Mutating an antibody Fv against a ClpS core domain protein

The target is the adaptor protein ClpS core domain-containing protein from a Bacteroidales bacterium.

Target sequence: MGDIYGESNPEEVSCIDSLSEEGNELILFNDNIHTFEYVIDCLVAICSLSYEQASNCAYIVDRKGLCTVKHGSYDELLVMYHALVEKDLKVEIR

Starting Fv, with heavy (HC) and light (LC) chains each numbered sequentially: VH: QVQLQESGPGLVAPSQSLSITCTVSGFSLDDYFVNWVRQPPGKGLEWLGMIGARGNTNYNSALKSRLSISKDNSKSQVFLKMNSLHTDDTARYYCARMDSVVLGYWGQGTTVTVSS VL: DIVLTQSPASLSASVGETVTITCRASGNVYKGLAWYQQKQGKSPQLLVYYADKLKDGVPSRFSGSGSGTQYSLKINSLQPDDFGSYYCQHHGWSTTFGGGTKLEIK

In silico complex, binder last:
């Protein structure tokens, strides 16, 4: 049961190059608590990102405060959302 | 009380289609995902697919071309359809409620025999 | 697709013994792994999720462990009610089960 919060009119930044036609986005927010390695491992395991994609996202989150980490249907992203919240990461589905 | 109950045809001929209904109670299909899992006699569990709260589906890639999962929230029912049956599709078929990412509540299953 | 390989496929043990069942994943699953118990003639029941978290009501003599590609379920001081089959599962939007381990009374 995380706090689903996005900044009003945030700059949308993505660590992946393509957009899904399904219209939902899973967004990771900076928490200033977890190491880069921890975040990278979670994104690889839970969101099926490559190591390179997860590293780029961790960098973007650190510098910009947020990153879109996955596109997909709401139900697909909700499974990832629950798993990331279990890892104590701040995420939102838009 | 959370309950799931499968109802199926029992005996089906090869090449025909299988339809199984999972009737749920004690929770809303608007809030929970339902998975289908089967178990051939004397063998292990095989995941077939799932349907999410908003109706999105995902399937076992090996079976995807033959599977369809749908639901009717107003009837509290989830449906599994499998086309082009083989004798290897003989199994006990389960539906299960997904709690977060795991299968916390299971039906008792229904046996389907595919035999000519 | 992740493939889960359980070992052993079957084992015999006596009440009071401690047993360990293993599950090896074809790729790192980062503790996204559950264990289920299935008693003969019954539906599976969840024991462990996220590799090492015990479901409420499961006796503490059950424990899960592991990381990366190697995971284990340990059952201390086997009770008569513990005999049956055990399955690991990689949990997620695309999921799979291991082949199972049948635990029989010696």
């Amino acid at each position: 049961m995380g706090d689903i919060y996005g900044e009003s009119n945030p700059e949308e930044v993505s660590c992946i190059d393509s957009l899904s036609e399904e219209g939902n986005e899973l967004i990771l927010f900076n928490d200033n608590i977890h190491t880069f390695e921890y975040v990278i491992d979670c994104l690889v395991a839970i969101c099926s990102l490559s190591y390179e994609q997860a590293s780029n996202c961790a960098y973007i989150v650190d510098r910009k405060g947020l990153c879109t980490v996955k596109h997909g249907s709401y139900d697909e992203l909700l499974v990832m959302y629950h798993a990331l919240v279990e890892k104590d990461l701040k995420v939102e589905i838009r | 009380q959370v309950q799931l109950q499968e109802s199926g045809p029992g005996l089906v001929a090869p090449s025909q289609s299988l339809s199984i209904t999972c009737t749920v109670s004690g929770f809303s299909l608007d809030d929970y995902f339902v998975n289908w899992v089967r178990q051939p006699p004397g063998k292990g569990l095989e995941w077939l697919g799932m349907i999410g709260a908003r109706g999105n589906t995902n399937y076992n890639s090996a079976l995807k071309s033959r599977l369809s999962i749908s639901k009717d929230n107003s009837k509290s029912q989830v449906f599994l359809k499998m086309n082009s049956l083989h004798t290897d599709d003989t199994a006990r078929y389960y539906c299960a409620r997904m709690d977060s990412v795991v299968l916390g509540y299971w039906g008792q299953g229904t046996t389907v025999t595919v035999s000519s | 697709d992740i493939v889960l390989t359980q070992s052993p496929a079957s084992l015999s043990a006596s009440v009071g013994e401690t047993v360990t069942i293993t599950c090896r994943a074809s790729g790192n699953v980062y503790k996204g792994l559950a264990w289920y118990q299935q008693k003969q003639g019954k539906s599976p029941q969840l024991l462990v999720y996220y590799a090492d978290k015990l479901k409420d009501g499961v006796p503490s003599r059950f424990s899960g462990s592991g990381s990366g590609t190697q995971y284990s379920l340990k059952i201390n001081s086997l009770q008569p009610d513990d005999f049956g089959s055990y399955y690991c599962q990689h949990h997620g939007w695309s999921t799979t089960f291991g082949g199972g381990t049948k635990l029989e009374i010696k």

All structures and binding effects described here come from model predictions, and none is an experimental result.

1. What does HC G52→E do in CDR-H2? Predicted binding is much weaker than for the starting design, our current lead. The glycine only grazes target D75, beside a stretch of loop whose backbone hydrogen-bonds to that aspartate. With glutamate, the model finds no convincing way to dock the Fv. The new side chain may crowd the loop, and its negative charge is a poor match for D75.

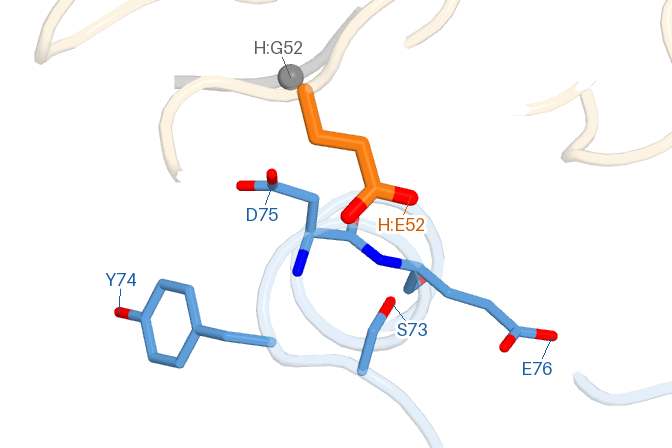
HC G52→E overlaid on the lead's pose near target S73, Y74, D75 and E76, with the old side chain gray, the new one orange and target residues blue. The close-ups each come from a single predicted structure, whose polar contacts are dashed; the text follows the consensus of the predictions, so the two can differ.

2. How does the Fv take HC G55→M together with LC G92→S? The pair is predicted to impair binding severely. HC G55 hydrogen-bonds to target D75 through its backbone, while LC G92, in CDR-L3, just brushes target V79. The variant has no reliable binding mode. Glycine allows turns that other residues find awkward, so either loop could be strained, but the two effects cannot be separated.

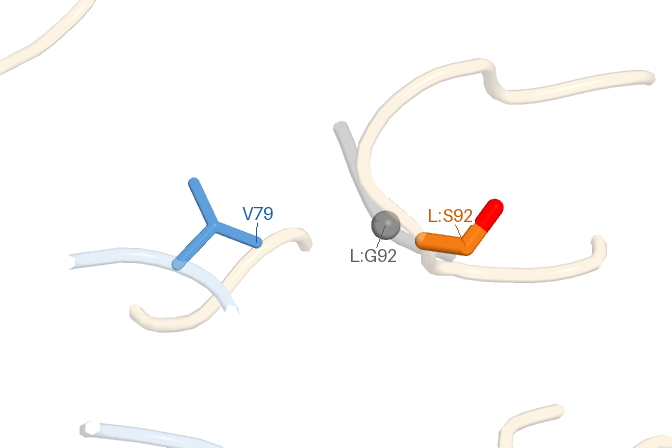
LC G92→S overlaid on the lead's pose, beside target V79.

3. What happens with HC F33→R in CDR-H1? Predicted affinity falls sharply. The phenylalanine ring lies against target D75, L78 and V79, and the arginine variant cannot be placed with confidence. Arginine might look like a good partner for D75, but L78 and V79 offer a greasy surface that probably suits a flat, nonpolar ring much better than a charge.

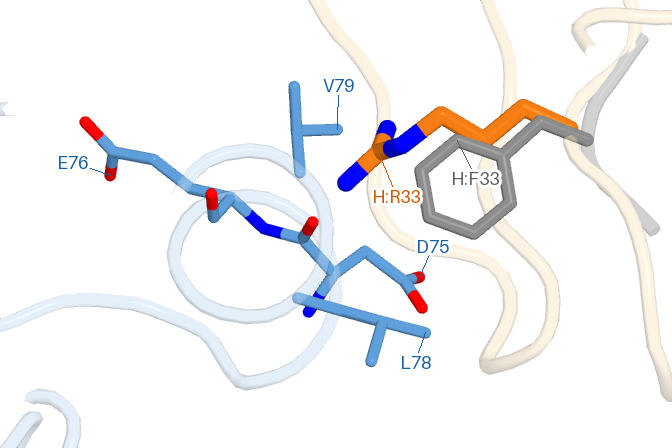
HC F33→R overlaid on the lead's pose, with target D75, E76, L78 and V79.

4. And LC W93→F, one aromatic for another in CDR-L3? This variant is expected to be a far weaker binder. Tryptophan spreads across target D75, E76 and V79, whereas phenylalanine leaves the docking uncertain. Being aromatic is evidently not enough, and the breadth of the indole ring may be what matters.

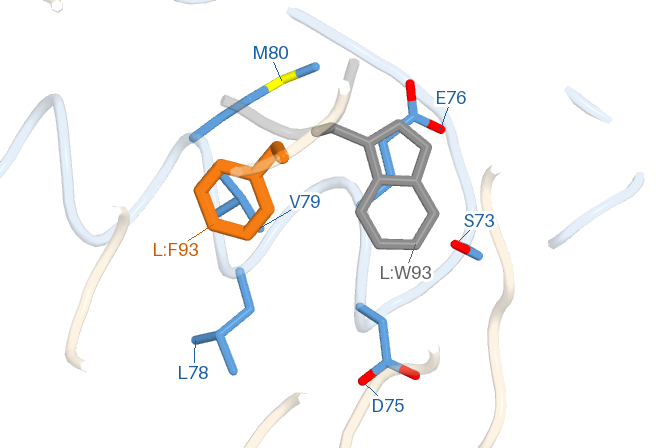
LC W93→F overlaid on the lead's pose, with target S73, D75, E76, L78, V79 and M80.

5. What comes of combining HC G52→Y with LC K53→N? Predicted binding is far weaker. Tyrosine puts a large ring where glycine only skims target D75, and asparagine removes the charge behind the salt bridge from LC K53 to target E86. No dependable complex emerges. Crowding at HC 52 would fit round 1, though the lost charge could contribute too.

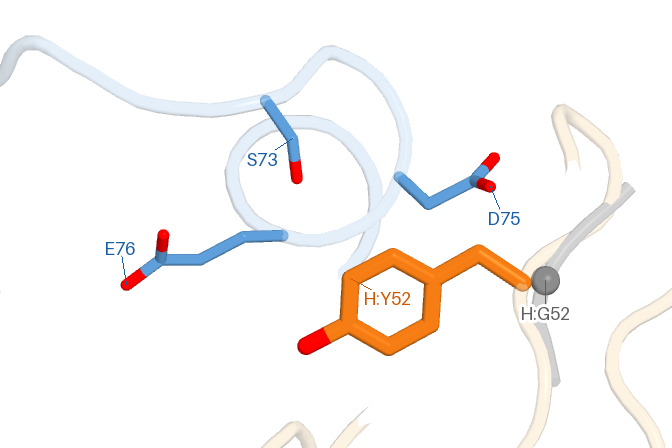
HC G52→Y overlaid on the lead's pose, near target S73, D75 and E76.

6. How does HC G52→W fare alone? It is predicted to impair binding heavily. The largest side chain replaces glycine's slight contact with target D75, and the model cannot settle on a pose. Tryptophan is neutral, so repulsion cannot explain this result. Lack of room, or a need for glycine's backbone flexibility, fits better.

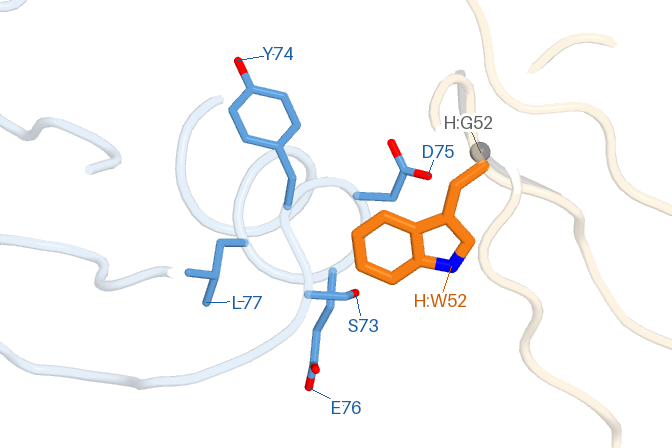
HC G52→W overlaid on the lead's pose, with target S73, Y74, D75, E76 and L77.

7. What about HC S100→G in CDR-H3? Predicted binding is essentially unchanged, and the current lead stays. Serine makes only glancing contact with target H82, and glycine makes no lasting contact at all. In this design, the serine side chain seems to contribute little.

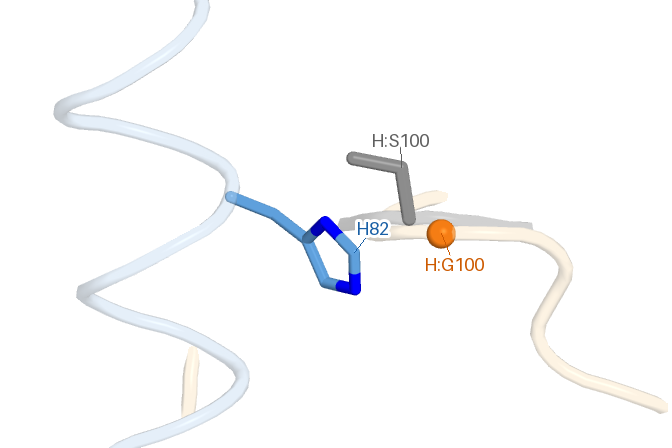
HC S100→G, shown with target H82.

8. What do HC R54→Q and HC N56→G do together in CDR-H2? Predicted affinity falls. Glutamine keeps the arginine's contact with target Y74 and its backbone hydrogen bond to D75. Glycine at HC 56 also keeps a backbone bond to D75, but gives up the asparagine's packing against target S73 and D75 and its bond to the D75 backbone. Those losses are the visible change, yet removing a positive charge near an acidic patch could matter as well. This round cannot tell which mutation is responsible.

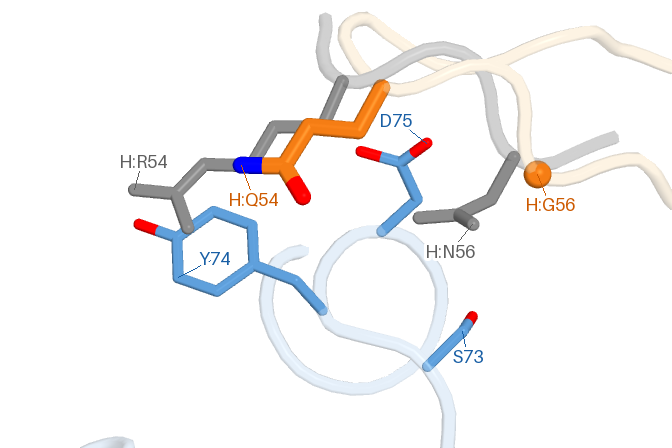
HC R54→Q and HC N56→G, with target S73, Y74 and D75.

9. What is the effect of HC V101→L plus LC Y50→R? The result is expected to be a much weaker binder. In the current lead, the CDR-H3 valine lightly touches target V79 and H82, and the CDR-L2 tyrosine rests against E86. The variant yields no trustworthy pose. Leucine may be too long for its space, or arginine may sit badly near target K87 despite the acidic E86 next door.

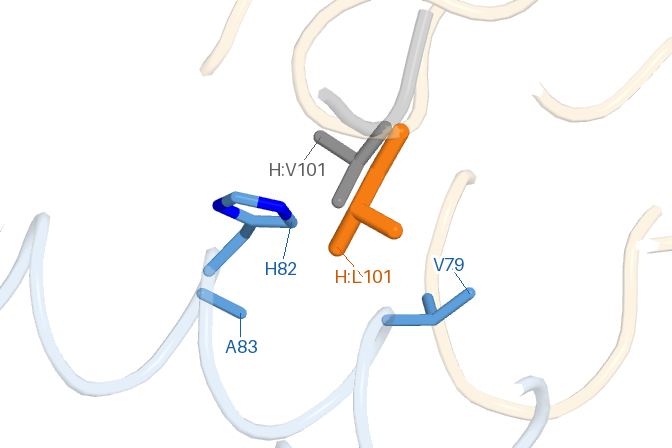
HC V101→L overlaid on the lead's pose, with target V79, H82 and A83.

10. How about HC G55→A with LC Y50→T? Predicted binding is a great deal weaker. Alanine adds just a methyl group to a residue whose backbone binds target D75, while threonine removes the ring that lies against target E86. The docking becomes unreliable. Along with round 2, this suggests that HC 55 needs glycine, although neither round changes it alone.

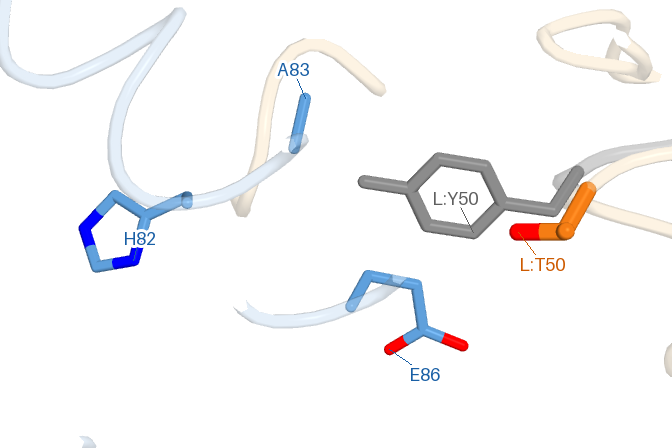
LC Y50→T overlaid on the lead's pose, with target H82, A83 and E86.

11. Where do HC V101→L and LC W93→D take the design? Predicted affinity drops steeply. Aspartate replaces the broad ring covering target D75, E76 and V79 with a small acid, next to target residues that are themselves acidic. No credible complex is found. Given round 4, losing the tryptophan could be explanation enough, so we learn little about the leucine near target V79 and H82.

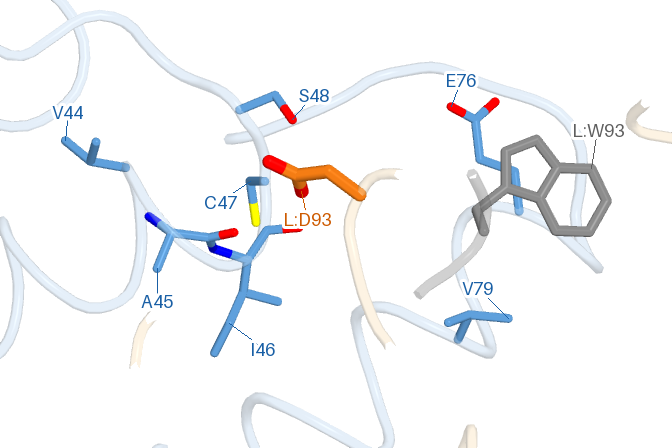
LC W93→D overlaid on the lead's pose, with target V44, A45, I46, C47, S48, E76 and V79.

12. What follows from HC N56→Y and HC S100→Q? Together they are predicted to impair binding greatly. The asparagine fits against target S73 and hydrogen-bonds to D75, while the serine only skims H82. With both enlarged, the model no longer places the Fv reliably. A tyrosine may be too bulky for the loop around D75, but the glutamine could also be getting in the way.

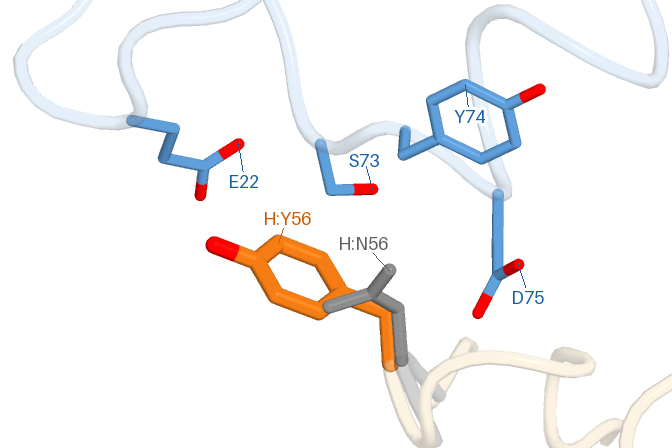
HC N56→Y overlaid on the lead's pose, with target E22, S73, Y74 and D75.

13. What if HC G52→P is paired with LC Y30→N? Predicted binding is much weaker. Proline restricts the backbone next to target D75, and asparagine removes the CDR-L1 ring that leans on D41 and A45, in another target helix. The variant has no well-defined pose. Either change is a plausible cause, and the earlier results at HC 52 make the proline suspect.

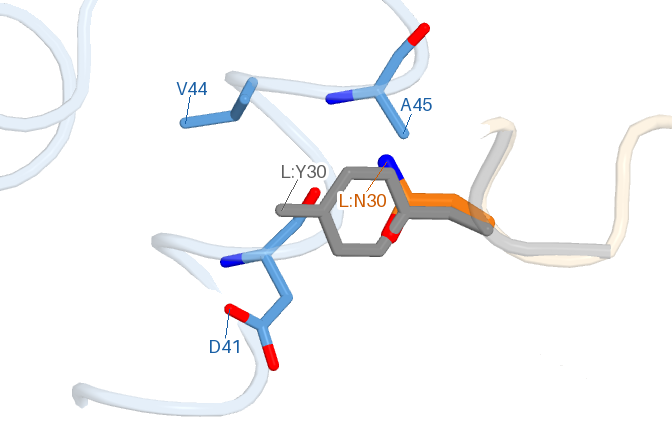
LC Y30→N overlaid on the lead's pose, with target D41, V44 and A45.

14. What does HC G52→L do by itself? It gives what is expected to be a far weaker binder. Where glycine sits lightly against target D75, leucine leaves the model without a convincing complex. Acidic, aromatic and aliphatic replacements have now each had this effect alone, which suggests that the position is valuable for having no side chain.

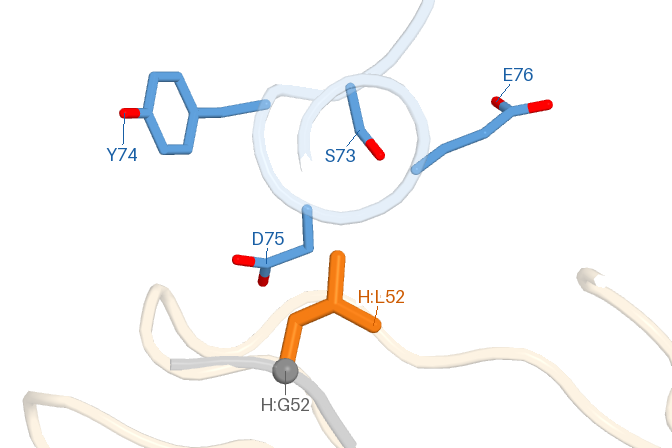
HC G52→L overlaid on the lead's pose, with target S73, Y74, D75 and E76.

15. How do the neighbors LC Y49→R and LC Y50→E work out? Predicted binding is stronger, and this variant becomes the current lead. LC Y49, a framework residue, has no steady contact with the target, but arginine there forms a salt bridge with E86. At LC 50, glutamate trades the tyrosine's contact with E86 for a salt bridge to target K87, though it also sits near the like charge of E86. HC V101 now nestles against target H82 and A83 as well. The likely benefit is a pair of charges that complements the target's own adjacent pair, but neither mutation is tested alone.

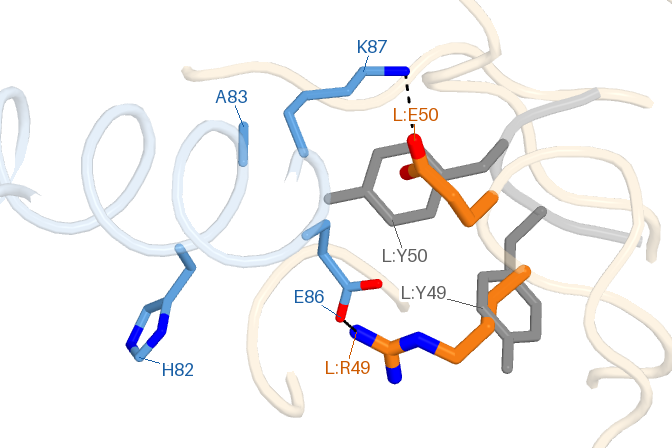
LC Y49→R and LC Y50→E, with target H82, A83, E86 and K87.

16. What does HC N56→G do as a single mutation on the current lead? Predicted affinity rises, so the glycine is carried forward with LC R49 and LC E50. It keeps the backbone hydrogen bond to target D75 and loses the asparagine's other contacts with S73 and D75. Elsewhere, HC S100 gains a hydrogen bond to target E86. The local contacts do not explain the gain, though a more flexible loop may let the Fv seat itself better. This points to HC R54→Q as the cost in round 8, with the caveat that the light chain has changed since then.

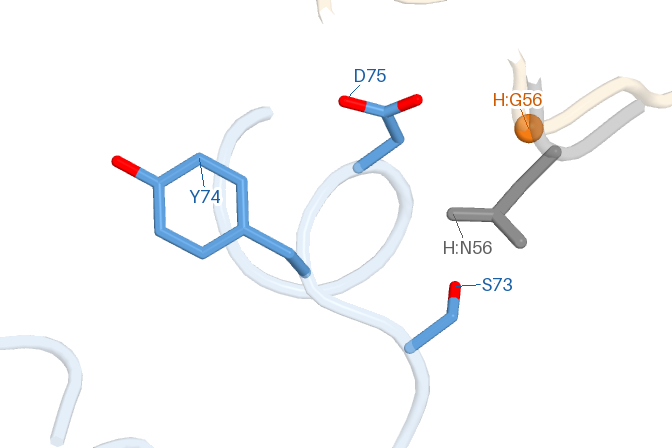
HC N56→G, with target S73, Y74 and D75.

17. What happens when HC R54→S joins LC Y30→R? The combination is predicted to impair binding severely, and the current lead stands. HC R54 lies against target Y74 and binds D75 through its backbone. LC Y30 rests on target D41 and A45, and its backbone now hydrogen-bonds to K87. The variant cannot be docked with confidence. Serine probably cannot cover Y74, and arginine may be a poor substitute for a ring against A45, but the effects are not separated.

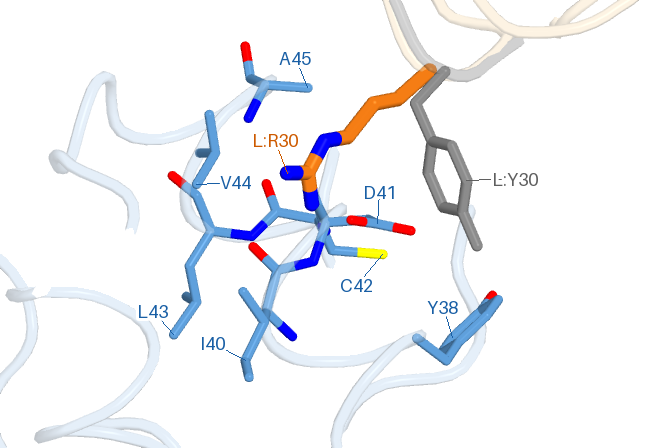
LC Y30→R overlaid on the lead's pose, with target Y38, I40, D41, C42, L43, V44 and A45.

The best design is the one from round 16, carrying HC N56→G, LC Y49→R and LC Y50→E. Its predicted binding is much stronger than that of the starting Fv, and the modelled interface is moderately confident.

Final sequence: VH: QVQLQESGPGLVAPSQSLSITCTVSGFSLDDYFVNWVRQPPGKGLEWLGMIGARGGTNYNSALKSRLSISKDNSKSQVFLKMNSLHTDDTARYYCARMDSVVLGYWGQGTTVTVSS VL: DIVLTQSPASLSASVGETVTITCRASGNVYKGLAWYQQKQGKSPQLLVREADKLKDGVPSRFSGSGSGTQYSLKINSLQPDDFGSYYCQHHGWSTTFGGGTKLEIK

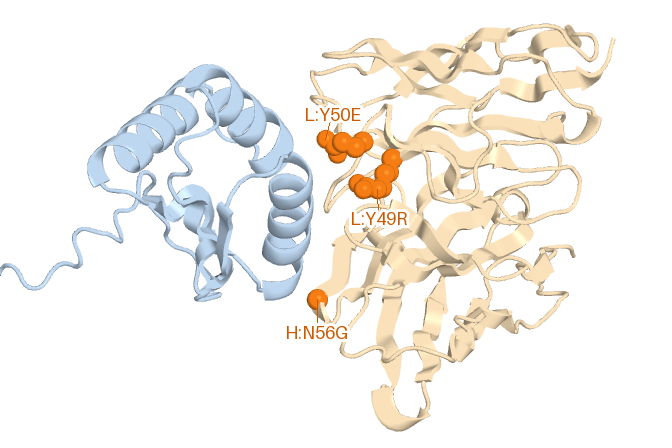
The final complex, with the target pale blue, the Fv pale orange and the side chains that differ from the start shown as orange spheres.

So what does this target want from a binder? The predictions favor one that follows the helix from target Y74 to K87. At one end, D75 is held by backbone hydrogen bonds from HC A53, R54, G55 and G56. Glycine is favored at HC 52 and 56, and probably at HC 55, so added bulk in this loop is best avoided. The long arginine at HC 54, against target Y74, looks worth keeping, although it is only ever changed alongside another residue.

Along the middle, the predictions favor broad rings and nonpolar contact. HC F33 covers target L78 and V79, LC W93 spans D75, E76 and V79, HC M98 meets V79, and HC V101 lies against H82 and A83. Avoid a charge at HC 33 or a smaller residue at LC 93. Tyrosine at LC 30, against target D41 and A45, also appears useful, though the evidence comes only from paired mutations.

At the far end, the predictions favor matched charges: arginine at LC 49 for target E86 and glutamate at LC 50 for target K87, introduced together, with HC S100 adding a hydrogen bond to E86. Placement seems to matter, since the variant with arginine at LC 50 and leucine at HC 101 is predicted to bind far more weakly.